Mutating an antibody against ferrous iron transport protein A

The target is ferrous iron transport protein A from Limisphaerales: MRKKSHSVVRDLKECPHPDVCPLAHCLAGTSARIKRLSVTPDVAERLREMGVFEEQEVRLVLQGNNIICKVCNARVGISKRLAEHILVKPVNGAAKATD

The starting antibody Fv has heavy (H:) and light (L:) chains, each numbered sequentially, with unprefixed residues below belonging to the target: VH: DVQLQESGPSLVKPSQTLSLTCSVTGDSIEFDFWSWIRKFPGNRLEYMGYVFQDDDTYYNPSLKSRISITRDTSKNQYYLDLNSVTTEDTATYYCANLFLEYWGQGTLVTVSA VL: DIVLTQSPATLSVTPGNSVSLSCRASQSISDRLHWYQQKSHESPRLLIKYASERASGIPSRFRGRGRGTRFRLSINSVETEDFGMYFCQQSQAALVTFGGGTKLEIK

Every structure and every effect on binding here is a computational prediction, not a measurement.

What happens to binding in the first trial, with H:D32L/H:D56E? It probably deteriorates sharply, and no reliable complex emerges. In the starting design, H:D32 in CDR-H1 hydrogen-bonds to S79 and forms a salt bridge with R81, while H:D56 in CDR-H2 pairs with R46. Leucine can make neither polar bond and glutamate keeps its charge, so the first mutation is the likelier culprit.

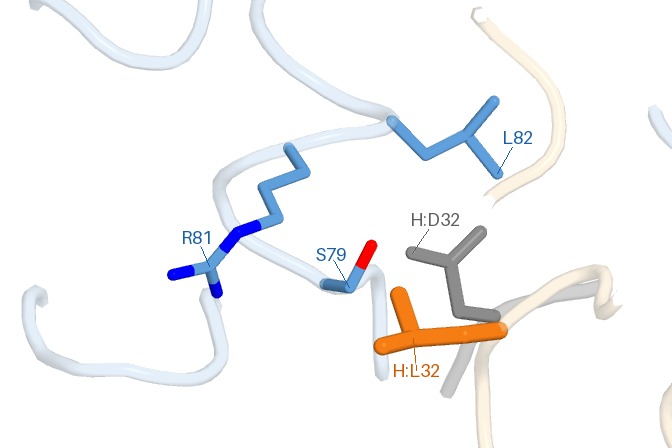
H:D32L beside S79, R81 and L82, with the old side chain gray, the new one orange and target residues blue. These views use one predicted model apiece and draw its polar contacts as dashes; only those that persist from model to model count as bonds in the text.

Would skipping H:F31Q/H:D32S/H:F33H/H:D56H mean missing a better binder? No, predicted binding falls far below the start, with no dependable pose. H:F31 lies against N66 and strand residues G77 to S79, and H:F33 against V43, R46 and L82. The mutations make both positions more polar and remove acids facing R81 and R46, so several losses may combine.

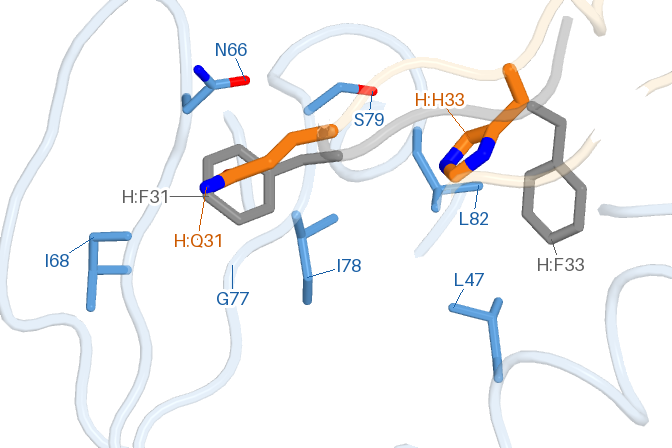
H:F31Q and H:F33H near N66, G77 to S79 and L82.

What does H:T57I/H:Y58F/L:S91V/L:A94P do to affinity? It is predicted to lower it greatly, leaving the pose uncertain. L:A94 rests on D42, and the other three only graze R46, D42 and T40. Such light contacts do not explain the drop, though proline might reshape CDR-L3.

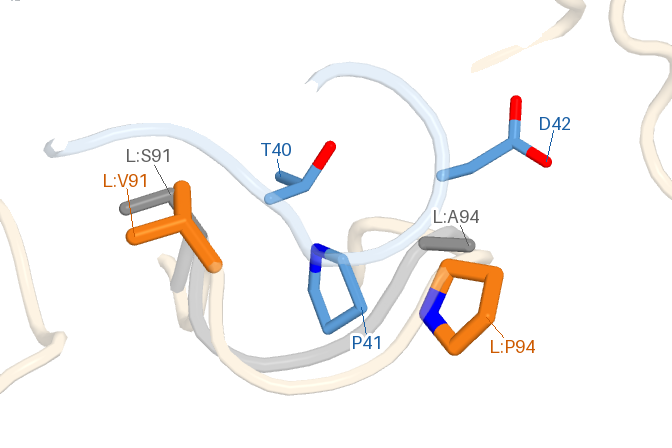
L:A94P and L:S91V beside T40, P41 and D42.

What is the expected outcome of H:F31L/H:Y50R? Binding likely improves, making this the best design so far. H:L31 keeps most of the phenylalanine's packing and its backbone hydrogen bond with S79. In CDR-H2, H:R50 replaces tyrosine's hydrogen bond to D42 with a salt bridge, adds a hydrogen bond to T40 and still leans on V43. H:D54 also gains a salt bridge with R46. Better charge pairing plausibly helps, but neither mutation is tested alone.

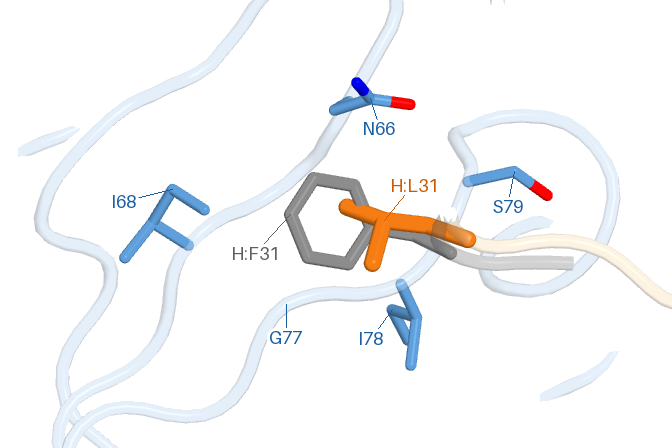
H:F31L beside N66, I68 and G77 to S79.

Does H:F52L/L:A93S compromise binding relative to the best design so far? Yes, severely, according to the prediction. H:F52 covers R46 and M50 on a target helix, whereas leucine merely brushes D42, and H:L31 loses its backbone bond with S79. L:S93 grazes T40 and P41 just as alanine does, so the missing aromatic ring is the likelier cause.

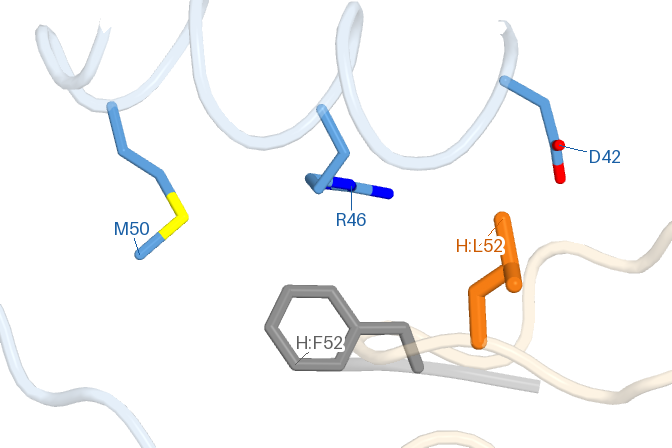
H:F52L near D42, R46 and M50.

Could H:W34D/H:F52Q/H:D56E/L:A93R strengthen binding? No, it likely weakens it greatly, and no pose is convincing. The ring over R46 and M50 again disappears, while the acid paired with R46 lengthens. H:W34 and L:A93 hardly meet the target, but replacing a large tryptophan with a charge could disturb the antibody's own packing.

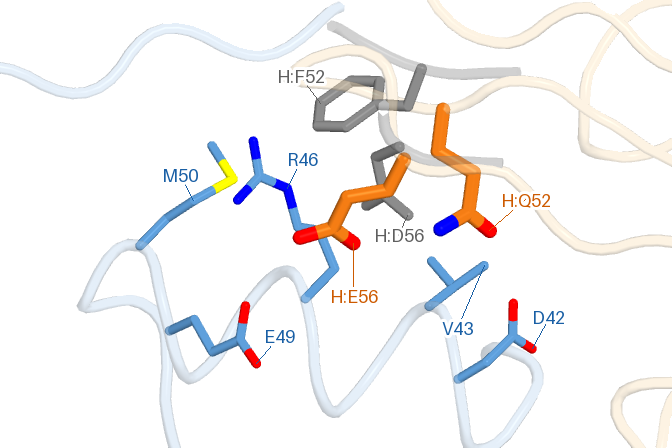
H:F52Q and H:D56E near D42, R46 and M50, with the variant overlaid on the earlier design's pose.

How does binding respond to H:Y102K/L:Y50S? It probably deteriorates. H:Y102 in CDR-H3 lies against R81, and L:Y50 in CDR-L2 packs against and hydrogen-bonds to both H85 and the S38 region. Neither replacement keeps a stable contact. Lysine may be unwelcome beside the positive R81, but the trial cannot separate the two losses.

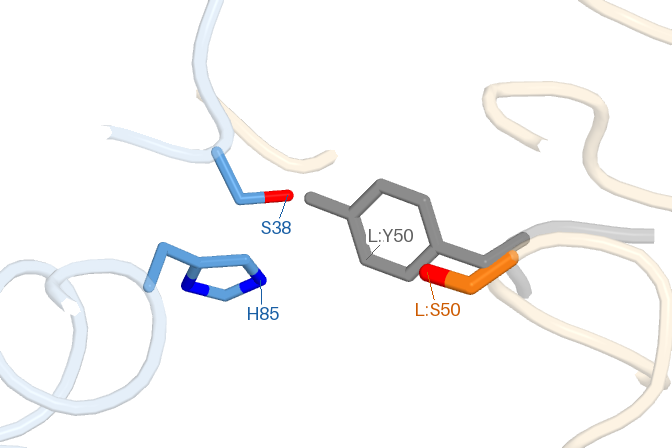
L:Y50S beside S38 and H85.

Would leaving out H:L31R/H:F99W/L:Y50S/L:S91K forfeit a better binder? No, predicted binding collapses and the complex cannot be placed reliably. Arginine replaces the leucine against G77 and I78, a bulkier ring replaces H:F99 among V39, L82 and H85, and lysine enters near T40. Crowding or poorly placed charge could contribute, alongside the loss of L:Y50's hydrogen bonds.

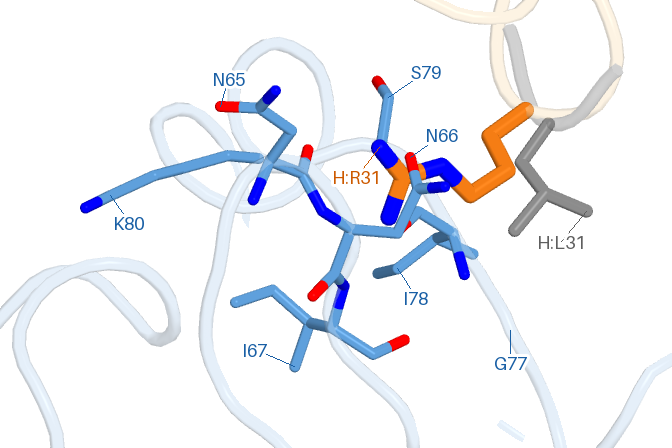
H:L31R near N66 and G77 to S79, with the variant overlaid on the earlier design's pose.

What effect does H:F99M/L:A93S have on affinity? It is predicted to raise it, and both mutations join the best design so far. In CDR-H3, H:M99 keeps the packing on V39 and H85 but releases L82, and H:E101 gains a hydrogen bond to H85. Flexible methionine may let the loop settle more comfortably. L:S93 changes no contacts, though its share is unknown.

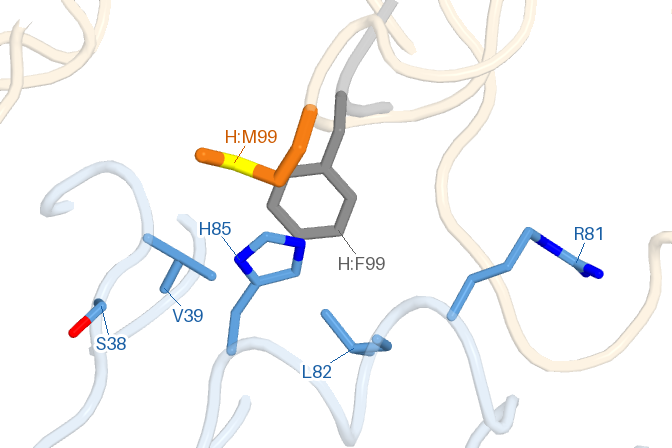
H:F99M among S38, V39, R81, L82 and H85.

How is H:D54E/H:D56N expected to compare with the best design so far? Binding is likely comparable, and the pair is not adopted. H:E54 preserves its salt bridge with R46, while H:N56 gives up its own and simply rests against that arginine. One acidic partner may be enough for R46.

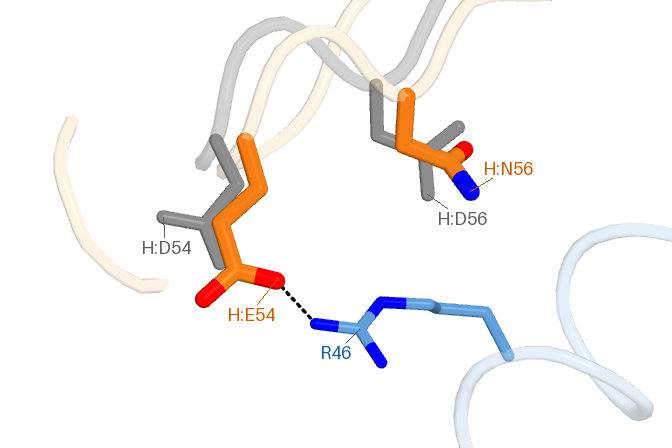
H:D56N and H:D54E beside R46.

Does H:M99L/H:Y102D harm binding? Yes, it is predicted to harm it badly. Branched H:L99 retains H85 but loses V39. H:D102 swaps packing on R81 for a salt bridge, yet H:D27 and H:D32 both lose theirs with that arginine, and H:E101 comes near the like-charged E84. The new acid seems to displace existing partners instead of adding to them.

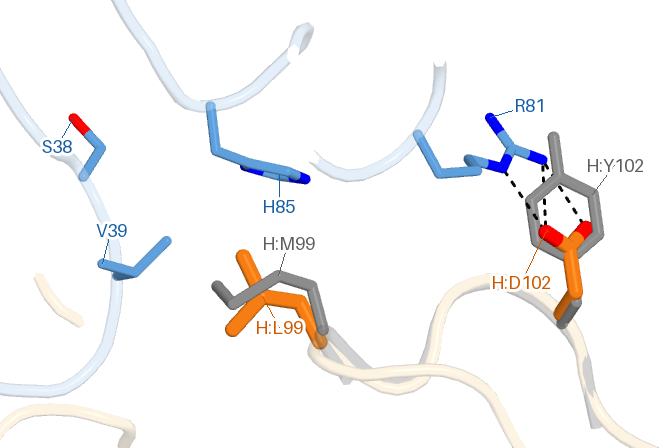
H:M99L and H:Y102D near V39, R81 and H85.

Might H:S28A/H:D56Y/L:S91E/L:A94Y boost binding? No, a large decline is predicted. H:Y56 trades the R46 salt bridge for packing on D42 and R46 and a hydrogen bond to D42, while L:Y94 extends to P41. H:A28 loses a faint touch on R81, and L:E91 only skims S38 to P41. Meanwhile H:R50 leaves V43 and H:F52 leaves R46, suggesting that the added bulk disrupts more valuable packing.

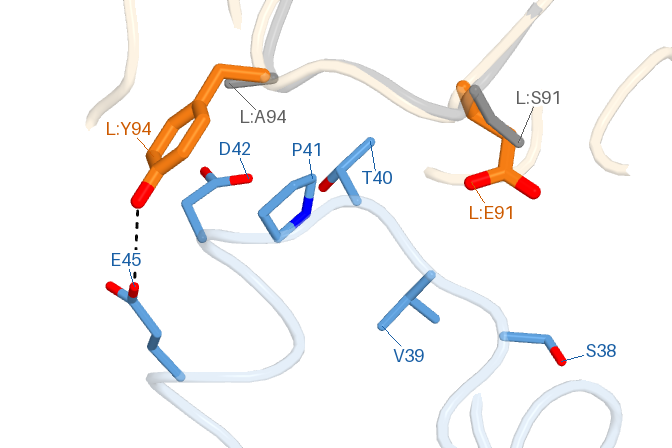
L:A94Y and L:S91E near S38 to D42, with the old binder overlaid on the new pose.

What happens when the antibody carries H:G26S/H:D54E/L:A55E/L:V96L? Binding probably improves, and all four enter the best design so far. H:E54 keeps the R46 salt bridge, H:S26 and L:L96 remain marginal at N65 and T40, and L:E55 has no lasting target contact. H:L98 newly packs against V39, perhaps through a small loop adjustment, but the contacts do not reveal which mutation helps.

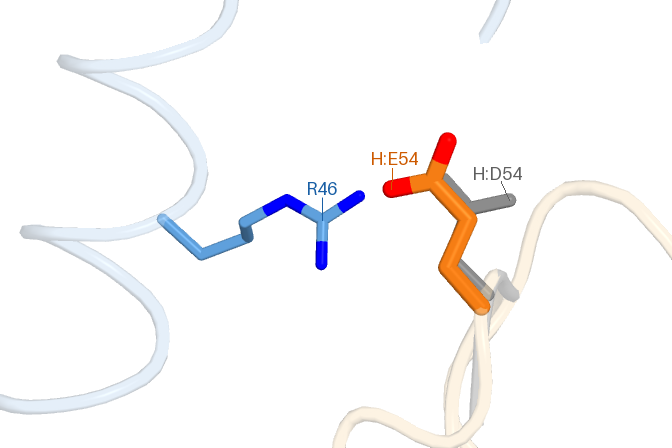
H:D54E beside R46.

Would passing over H:L31Q/H:F52E cost a better binder? No, predicted binding is far weaker. H:Q31 holds only N66, losing G77, I78 and the backbone bond with S79. H:E52 forms a salt bridge with R46, but abandons M50 and sits near the negative D42, while H:R50 slips off V43. Polar groups appear to be poor substitutes for this hydrophobic packing.

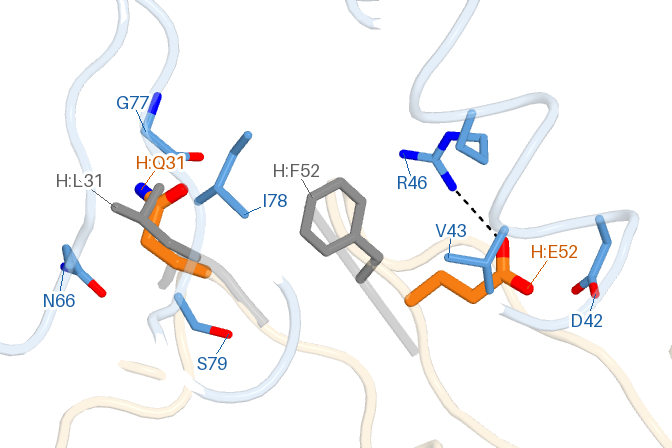
H:L31Q and H:F52E near D42, R46, N66 and G77 to S79.

How does H:L31P/L:Y50F change affinity? It is predicted to lower it steeply, and the pose shifts. Proline lacks a backbone NH and changes the loop's geometry, which may explain the lost bond with S79. L:F50 keeps only its packing on S38. CDR-H1 finds new hydrogen bonds to N66, but the H:D27 salt bridge with R81 is lost.

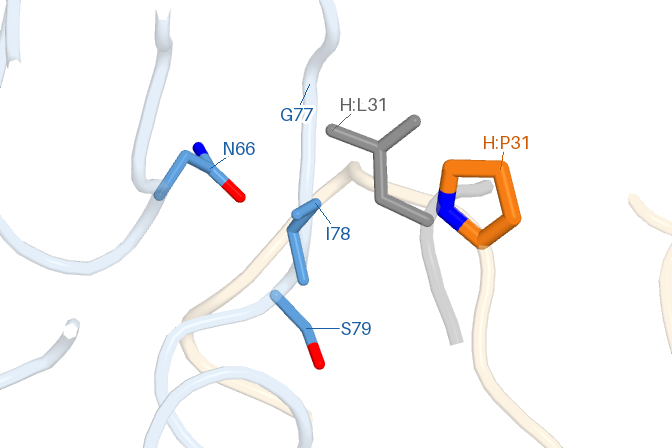
H:L31P beside N66 and G77 to S79.

What outcome is expected for H:F33Y/L:Y50A? Binding likely stays about level, and the best design so far is retained. H:Y33 still covers V43 and L82 but no longer R46, while L:A50 loses the contacts with S38 and H85. Unless H:Y33 compensates, L:Y50 is dispensable, which suggests that the earlier declines involving it owe more to the accompanying mutations.

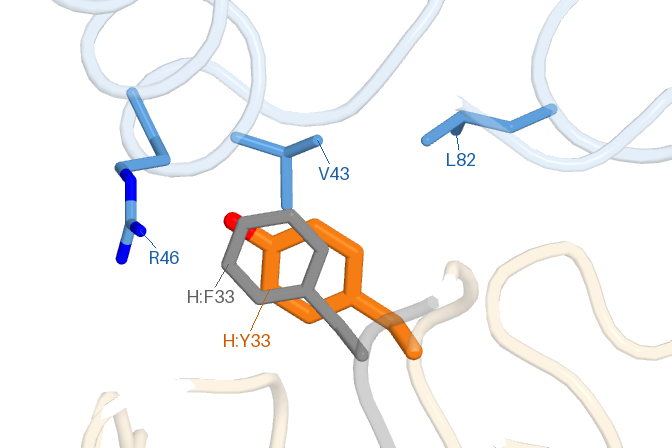
H:F33Y beside V43, R46 and L82.

Does H:R50Q/H:N97E/H:M99T/H:E101Q impair binding? Yes, heavily in the prediction, with no trustworthy pose. Glutamine cannot reproduce H:R50's salt bridge with D42, and threonine is shorter than the methionine spanning V39 and H85. Another acid arrives where H:N97 meets R81, and H85's partner H:E101 loses its charge. Any of these could contribute.

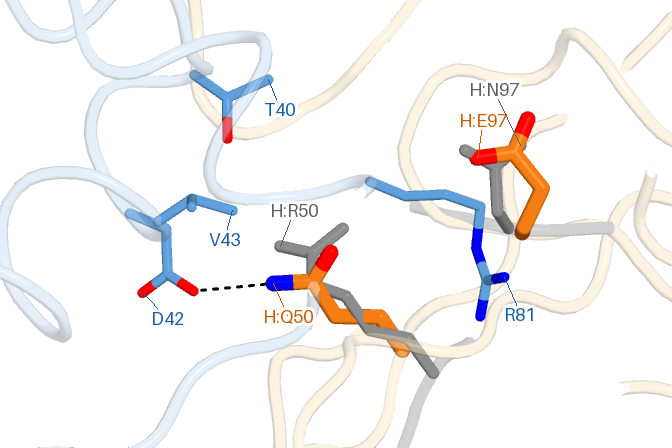
H:R50Q and H:N97E near T40, D42, V43 and R81.

The best design overall carries H:G26S/H:F31L/H:Y50R/H:D54E/H:F99M/L:A55E/L:A93S/L:V96L and is predicted to bind far better than the start, with a confidently modelled interface: VH: DVQLQESGPSLVKPSQTLSLTCSVTSDSIELDFWSWIRKFPGNRLEYMGRVFQEDDTYYNPSLKSRISITRDTSKNQYYLDLNSVTTEDTATYYCANLMLEYWGQGTLVTVSA VL: DIVLTQSPATLSVTPGNSVSLSCRASQSISDRLHWYQQKSHESPRLLIKYASERESGIPSRFRGRGRGTRFRLSINSVETEDFGMYFCQQSQSALLTFGGGTKLEIK

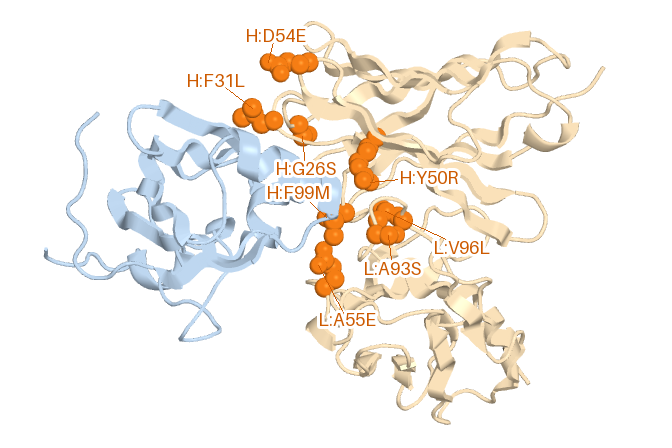
The final complex, with the target pale blue, the binder pale orange and side chains that differ from the start as orange spheres.

The predictions favor an interface carried mainly by the heavy chain, although mutations always come in groups, so each preference is an inference. For packing, they favor leucine at H:31 against G77 and I78 with its backbone bond to S79 intact, phenylalanine or tyrosine at H:33 over V43 and L82, and phenylalanine at H:52 over R46 and M50. In CDR-H3, they favor methionine at H:99 between V39 and H85, and tyrosine at H:102 against R81.

For charge, they favor arginine at H:50 facing D42, acids at H:27 and H:32 facing R81, and at least one acid at H:54 or H:56 facing R46. They disfavor polar residues or proline at H:31, loss of the H:52 ring, further acids around R81, and bulky additions near P41 and D42. On this target, a new contact appears to help only when the established packing survives.